# Side-chain swaps in a minibinder against TsaE

Target, the bacterial tRNA threonylcarbamoyladenosine biosynthesis protein TsaE: MEFTSRAEQDTIALAQKLSGALRAPAQNRAIIILLSGTLGMGKSVFARALIRALCNNETMDVPSPTYTLVQQYEADDITLRHFDLYRLEDPEEVYELGWEEALSEGISLIEWPERLGDDLHTPHLHITITSQDENTRKLTMTAAGDLYTDLLGLLAA

Starting binder, 85 residues: SPPRALLIGVVHAPYHPEDREARERAREAFRDYFERIEAEPVDGEKFIIRFRVRRDADPSEALERADELFEELDRIHERLERERR

In silico complex, binder last:
């Protein structure tokens, strides 16, 4: 499924719509969102908008660190984890970062999921952001599992 | 109120005693941002470092301070690796 973003506000609006769809399922299952794309493609805009929406705080700082691999937030009894795996050297190190917990509860947003080395076998949503031109981005969303197929149906409506 | 933040990084830690002391002094200097700093060894010379951010600290400033520490440790490790060759 593909979405076109012609300005940052389109990317923000899509992230906000996704946040609204995630809150109910996140109460009783782990939500895994993989975010791919090269630097400068709007990943930070999407990630910041999603985290702000899930935390109900549109002015909060959502930093983009160079060396920190995981930022964990508490959002209304839901644990929100932001993984940025760019500097992950060995895929097995992810288990020291709270990966098992992330697979069992809460909402996890994973940037640079390619660093995990293997295909993720758990249900997930994979979002890939690519450039179509200087101001236009394409967000391609791939569902793995029935929950995420249903979520994409809600986003398309 | 702002959400609680936990910051986690993986770093190559120097195993030279002086570098360990320097890291400990830097950790004390960052107490205003973190209520707890934990380091756990992993394979080789790597550590997982967890920073629990104080509720009264600015999370963005705390993250910047954590990244500065990680960068410094990485720089020390690279220097020690060159000296061993």
């Amino acid at each position: 499924m593909e979405f076109t973003s012609r300005a940052e506000q389109d990317t923000i609006a899509l992230a906000q719509k996704l946040s609204g769809a995630l809150r109910a399922p996140a109460q009783n299952r782990a939500i895994i969102i993989l975010l791919s794309g090269t630097l400068g493609m709007g990943k930070s805009v999407f990630a910041r908008a999603l985290i702000r929406a899930l935390c109900n705080n549109e002015t909060m700082d959502v930093p983009s660190p160079t060396y920190t691999l995981v930022q964990q937030y508490e959002a209304d009894d839901i644990t929100l984890r932001h993984f940025d795996l760019y500097r992950l050297e060995d895929p097995e190190e992810v288990y020291e970062l709270g990966w098992e917990e992330a697979l069992s509860e809460g909402i996890s947003l994973i940037e640079w999921p390619e660093r995990l080395g293997d295909d993720l076998h758990t249900p997930h949503l994979h979002i890939t952001i690519t450039s179509q031109d200087e101001n236009t981005r394409k967000l391609t969303m791939t569902a793995a599992g029935d929950l995420y197929t249903d979520l994409l149906g809600l986003l398309a409506a | 109120s702002p959400p609680r933040a936990l910051l986690i990084g993986v770093v190559h830690a120097p195993y030279h005693p002086e570098d360990r002391e320097a890291r400990e002094r830097a950790r004390e200097a960052f107490r205003d941002y973190f209520e707890r700093i934990e380091a756990e060894p992993v394979d080789g010379e790597k550590f997982i470092i967890r920073f629990r951010v104080r509720r009264d600290a600015d999370p963005s400033e705390a993250l910047e301070r954590a990244d500065e520490l990680f960068e410094e440790l990485d720089r020390i490790h690279e220097r020690l690796e060159r000296e061993r060759r």

The site centered on a target strand running from L69 to A75. On one side lay the target loop containing D61 and P63 through T68, and on the other lay target E89, E93, E96 and L97. In the starting model, the binder's first strand paired with the target strand, its second helix rested against the loop, and its third strand faced the glutamates.

All structures and changes in binding were computed, and none was measured. Each variant was made from the incumbent, the best design up to that point, and compared with it.

## Variant 1: L6K

Swapped into the starting design, L6K was predicted to impair binding and was dropped. Binder L6, on the first strand, had lain against target Q72 and shared a backbone hydrogen bond with it. The lysine variant could not be placed reliably on the target, so no new contacts were available to explain the loss.

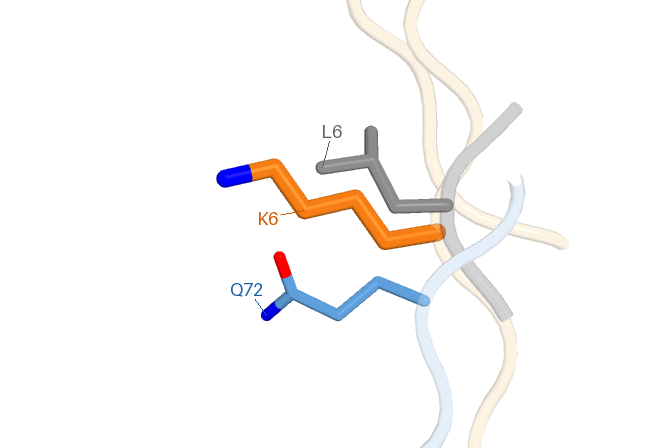
L6K beside target Q72, with the old side chain gray, the new one orange and target residues blue. In every panel, a dashed line is a polar contact in that particular model; the text counts only contacts that most of the models share.

## Variant 2: V10I

In the predictions, V10I appeared to boost binding greatly, and this variant became the incumbent. On the binder's first strand, valine had touched only target L69, whereas isoleucine also reached E93 and L97. Its extra carbon probably filled space between the two leucines and buried more nonpolar surface. Elsewhere, binder S60 gained contact with target P63.

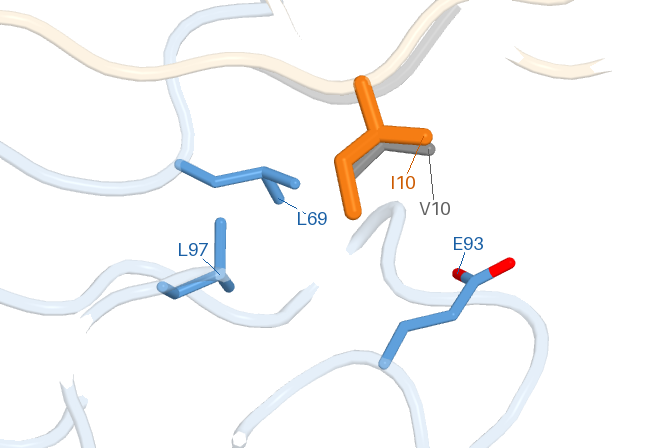
V10I with target L69, E93 and L97.

## Variant 3: D67Q

D67Q was evaluated for its effect on binding, and the prediction was strongly unfavorable. From the second helix, binder D67 had hydrogen-bonded to the backbone of target T66, Y67 and T68 and to the T68 side chain. Glutamine kept only the bond to the T66 backbone. The longer side chain may have fitted this loop poorly, and aspartate stayed.

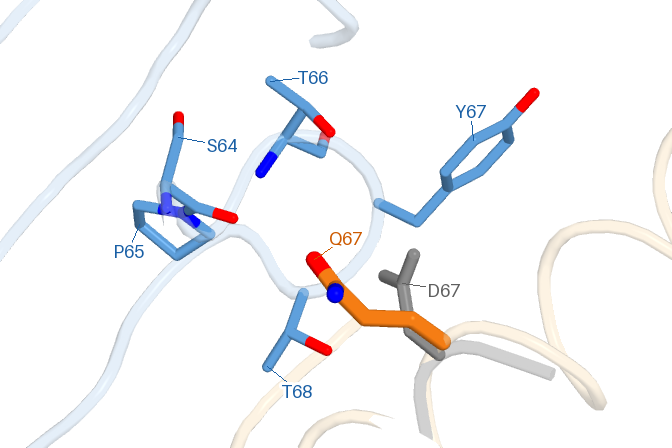
D67Q with the target loop from S64 to T68.

## Variant 4: L7F/S60P

Introduced into the incumbent, L7F/S60P sharply impaired predicted binding and was discarded. On the first strand, binder F7 kept leucine's contact with target Q71 and added P63 and T68. In the second helix, binder P60 still touched target D61 but lost serine's hydrogen bond to it and the contact with target P63. Either the bulky ring or the missing hydrogen bond could have been responsible.

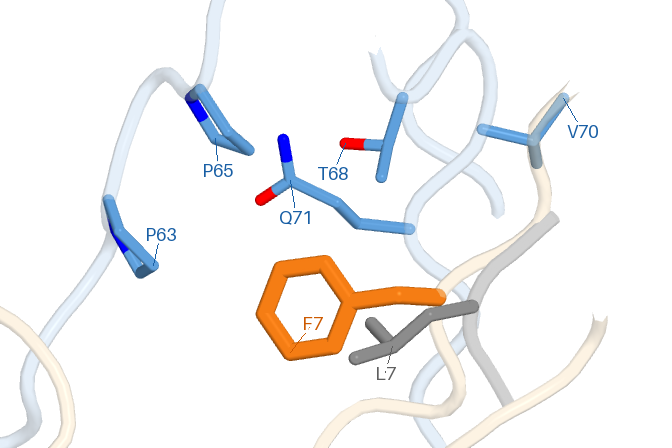
L7F with target P63, P65, T68, V70 and Q71.

## Variant 5: L6Y/D67T

As modelled, L6Y/D67T appeared to compromise binding severely, and neither swap was kept. Binder Y6 preserved the backbone pairing with target Q72 and also reached E74. Binder T67, however, only grazed target Y67 and made none of aspartate's hydrogen bonds. Given the D67Q result, losing those bonds was the likelier cause, although the two swaps were not separated.

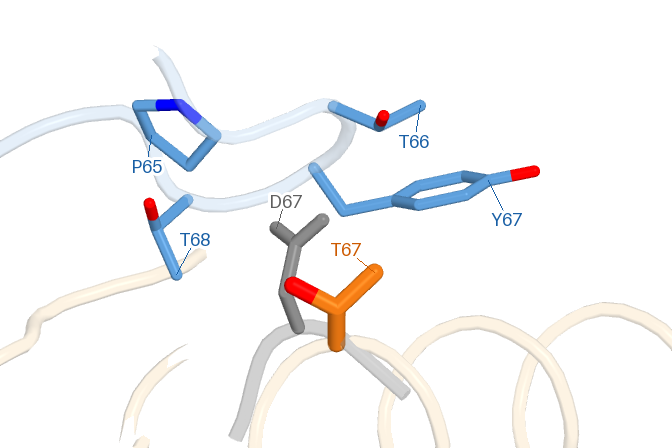
D67T with target P65, T66, Y67 and T68.

## Variant 6: I10N

I10N was assessed for its effect on binding, and the computed call was strongly unfavorable. Binder I10 had nestled against target L69, E93 and L97, while the asparagine variant yielded no dependable model of the complex. A polar amide was presumably a poor partner for the two leucines, consistent with the gain from V10I. Isoleucine stayed.

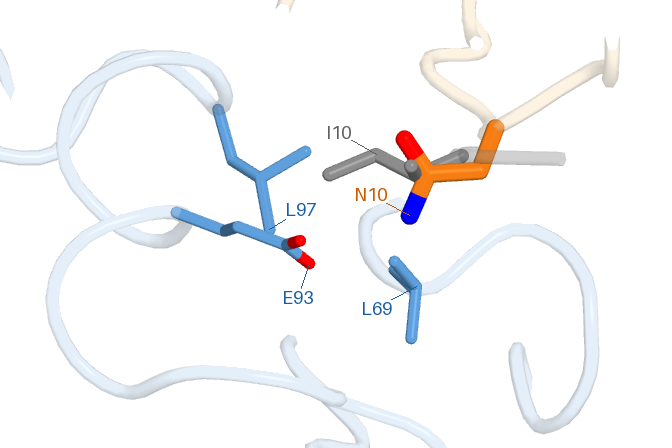
I10N with target L69, E93 and L97.

## Variant 7: R4G

Placed in the incumbent, R4G did not appreciably alter predicted binding and was not adopted. Binder R4, at the start of the first strand, had shared a backbone hydrogen bond with target E74, and glycine made no consistent contact. Binder P3 shifted from target Y73 to E74. The arginine seemed to contribute little.

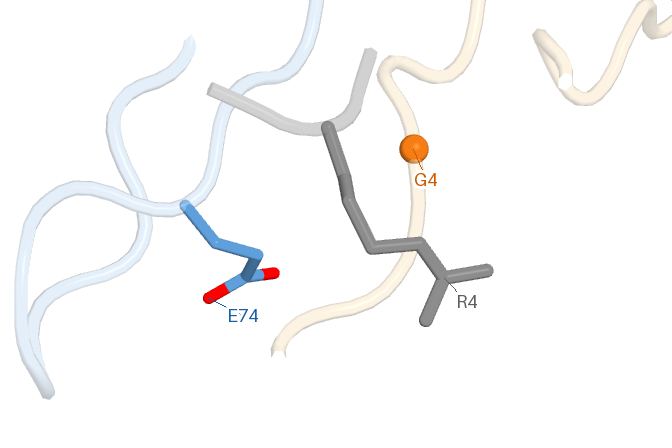
R4G beside target E74.

## Variant 8: A5L

According to the calculation, A5L appeared to boost binding, and it joined V10I in the incumbent. Alanine on the binder's first strand had touched only target Y73, while leucine spanned Q71 and Y73. Residues two apart on a strand point the same way, so the larger side chain plausibly covered more of that face. Binder P3 also gained contact with target A75, though binder I8 lost target L97.

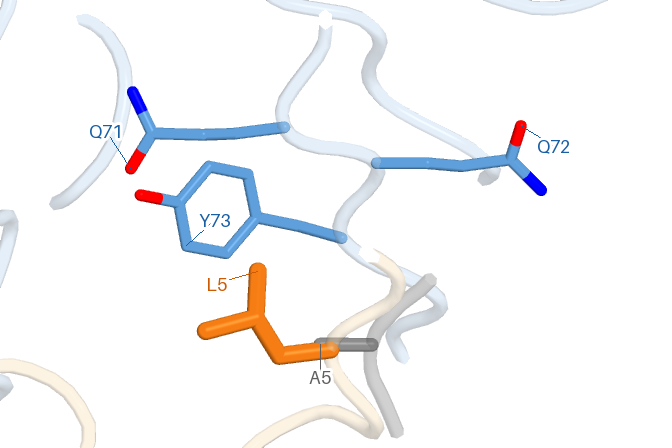
A5L with target Q71, Q72 and Y73.

## Variant 9: L7I/V42N

L7I/V42N was evaluated, and the predicted effect on binding was neutral. Binder L7 had touched target T68 and Q71, and isoleucine kept only T68. On the second strand, binder V42 had rested on target E96, whereas asparagine merely brushed E93 and E96. Contacts regained elsewhere, including binder I8 with target L97, may have offset these losses. The incumbent stood.

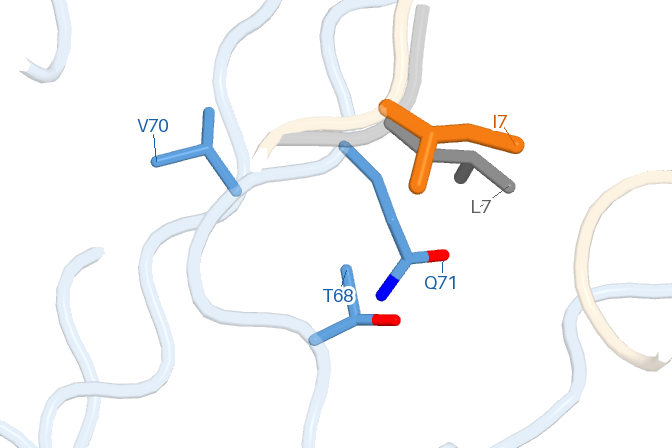
L7I with target T68, V70 and Q71.

## Variant 10: K46R/D67Y

Swapped into the incumbent, K46R/D67Y was predicted to impair binding greatly and was set aside. On the third strand, binder R46 kept lysine's salt bridges to target E89 and E93. The new binder tyrosine leaned on target Y67 but formed none of aspartate's hydrogen bonds to the loop. That again suggested position 67 as the cause, without ruling out a cost from K46R.

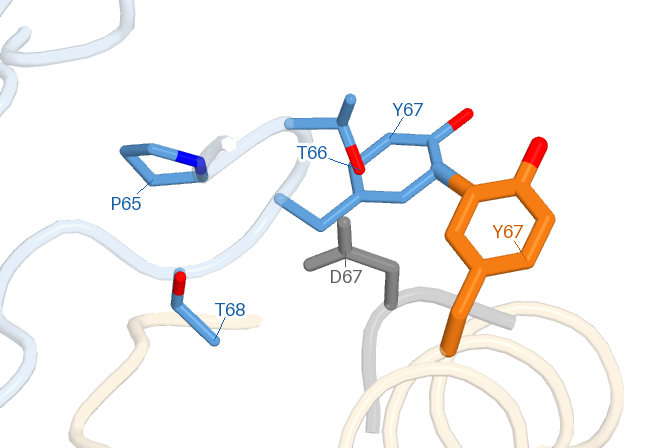
D67Y with target P65, T66, Y67 and T68.

## Variant 11: L63S

In the model, L63S appeared to be neutral for binding, and leucine stayed. From the second helix, binder L63 had covered target P63, S64, P65 and T68, while serine touched only P63. The leucine's broad contact with the loop apparently added little.

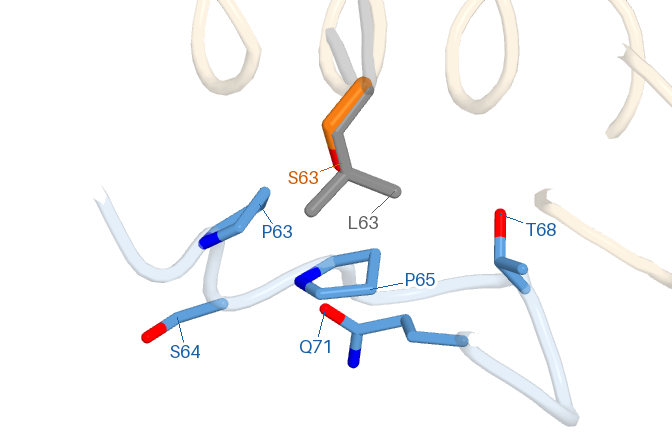
L63S with target P63, S64, P65, T68 and Q71.

## Variant 12: I48V

I48V was examined for its effect on binding, and the computed call was neutral. Binder I48, on the third strand, had lain against target E96, which the shorter valine scarcely reached. Nonpolar contact with this charged side chain was probably worth little. The swap was not carried forward.

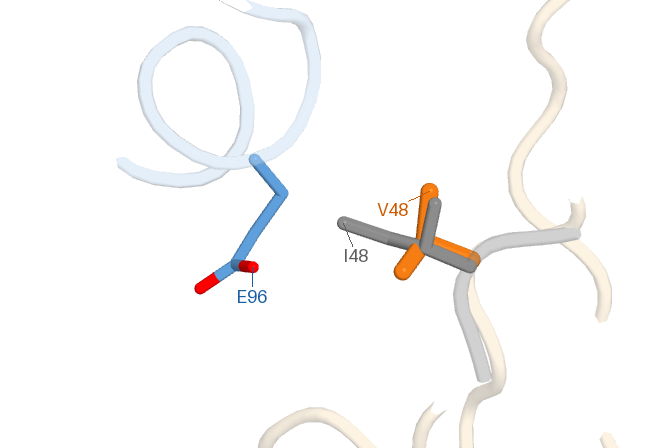
I48V beside target E96.

## Variant 13: R4Q/L5Y

Added to the incumbent, R4Q/L5Y impaired predicted binding and was dropped. Binder Q4 lost the backbone bond to target E74 and only skimmed Q72. Binder Y5 kept target Y73 but lost Q71, and binder P3 came away from target M60, Y73 and A75. Since position 4 had tolerated glycine, a poorly fitting tyrosine was a reasonable suspect, though it was never tried alone.

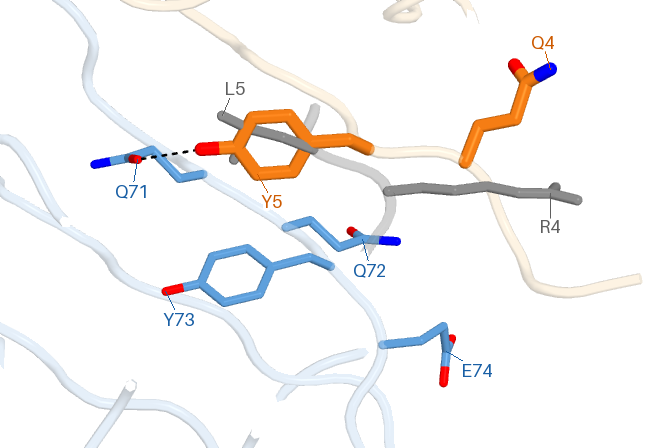
R4Q/L5Y with target Q71, Q72, Y73 and E74.

## Variant 14: R4G

Modelled again, now with L5 beside it, R4G appeared to be neutral for binding and was not kept. This time binder G4 retained the backbone hydrogen bond to target E74. Such a bond uses only main-chain atoms, which may explain why the arginine side chain was dispensable.

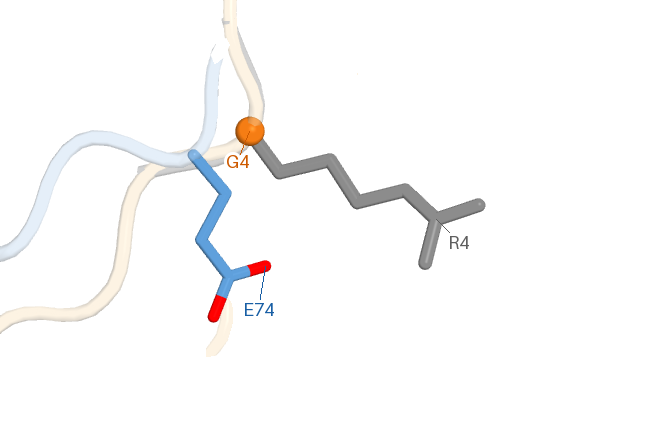
R4G beside target E74.

## Variant 15: P3L/L6T

P3L/L6T was evaluated for its effect on binding, and the prediction was neutral. In the binder's N-terminal loop, P3 had touched target M60, Y73 and A75, whereas leucine touched C55 and Y73. Binder T6 gave up side-chain contact with target Q72 but kept the backbone bond. Threonine suits strands, so preserving the pairing may have been enough. The incumbent was unchanged.

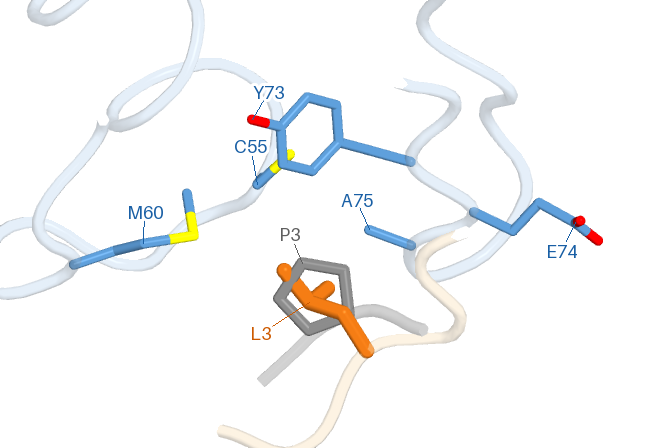
P3L with target C55, M60, Y73, E74 and A75.

## Variant 16: R4E/I8W

Built into the incumbent, R4E/I8W was predicted to impair binding and was discarded. Both positions kept their backbone bonds, but binder E4 put a negative charge near target E74. Binder W8 retained isoleucine's contact with target V70 and added L97. Charge repulsion, the bulk of tryptophan or both could have outweighed that added contact.

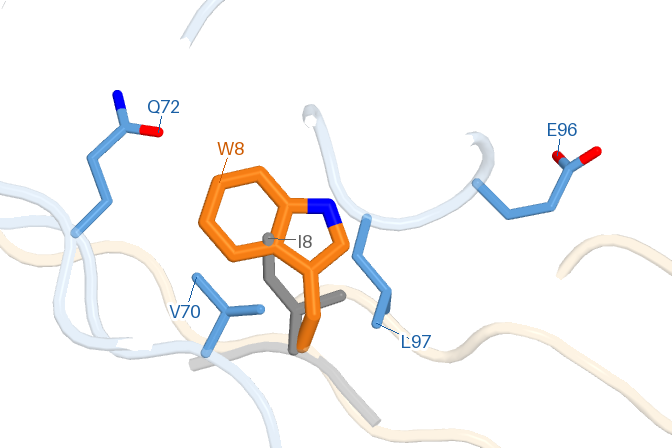
I8W with target V70, Q72, E96 and L97.

## Variant 17: R4G/R23V

In the predictions, R4G/R23V appeared to boost binding, and both swaps entered the incumbent. Binder G4 kept the backbone bond to target E74, while position 23, in the binder's first helix, had no lasting target contact before or after. Binder H12 gained contact with target E89 and a hydrogen bond to E93, and binder I8 regained target L97. Binder K46 lost its salt bridges, and binder D67 its bond to the target T66 backbone.

R4G alone had been neutral, which pointed to R23V or the combination. Contacts at the swapped positions did not explain the gain.

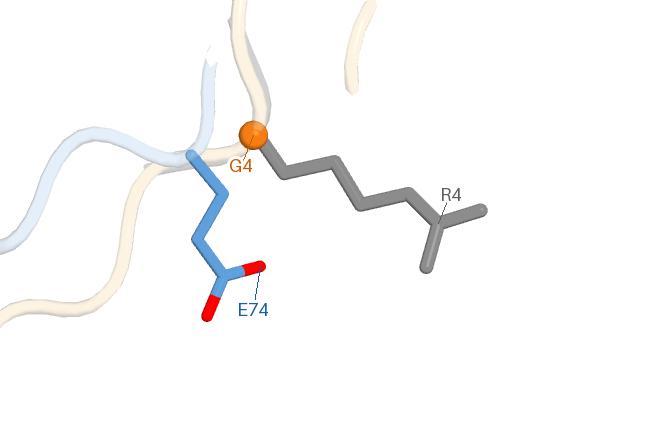
R4G beside target E74.

## Variant 18: D67N

D67N was assessed for its effect on binding, and the computed call was neutral. In this incumbent, binder D67 simply lay against target Y67. Asparagine kept that contact and added a hydrogen bond to target T66, while binder K46 recovered its salt bridge to target E93. Asparagine closely matches aspartate in size, so shape may have mattered more than charge, although the earlier swaps here had faced incumbents with more hydrogen bonds to lose. Aspartate stayed.

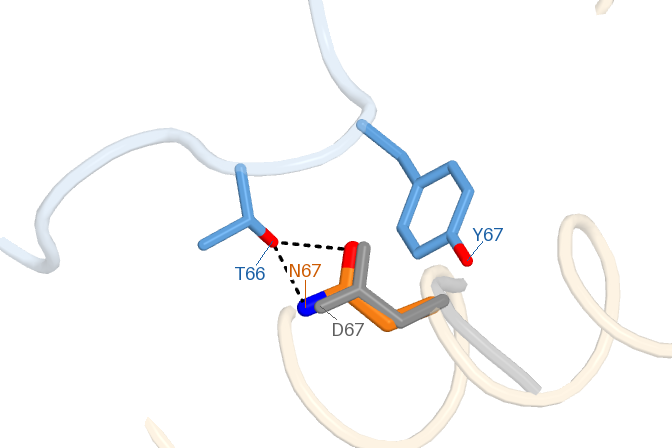
D67N with target T66 and Y67.

## The resulting design

The best design overall carried R4G/A5L/V10I/R23V. It was predicted to bind far better than the start, and its interface was modelled with confidence.

Final binder: SPPGLLLIGIVHAPYHPEDREAVERAREAFRDYFERIEAEPVDGEKFIIRFRVRRDADPSEALERADELFEELDRIHERLERERR

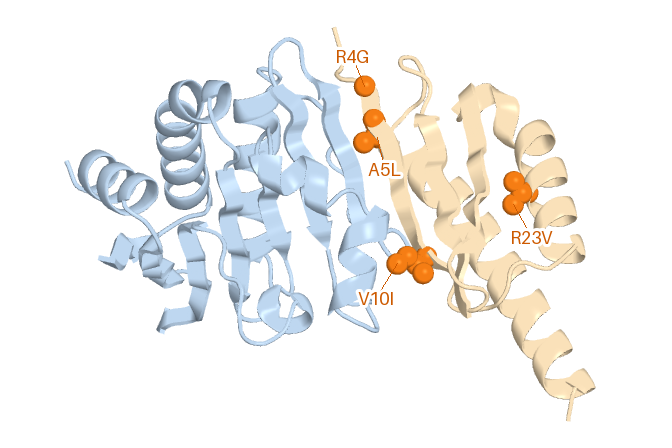
The whole final complex, with the target pale blue, the binder pale orange and side chains that differ from the start shown as orange spheres.

## What TsaE wanted from a binder

The predictions favored a first strand paired with the backbone of target L69, V70, Q72 and E74 through binder positions 4, 6 and 8, with medium-sized aliphatic side chains along it. The clearest preferences were isoleucine at binder position 10, against target L69 and L97, and leucine at position 5, across target Q71 and Y73. At binder position 67 they favored a short polar side chain facing the target loop: aspartate, or asparagine in the final background.

Binder positions 48 and 63 tolerated smaller residues. Position 4 tolerated glycine, which came with a predicted gain only alongside R23V.

The predictions argued against lysine at binder position 6, asparagine at 10 and glutamine at 67. Every variant that put an aromatic residue at binder positions 5 through 8 also fared worse, as did those with glutamate at 4, proline at 60, or threonine or tyrosine at 67. All of those came in paired swaps, so the case for avoiding any one of them was less certain.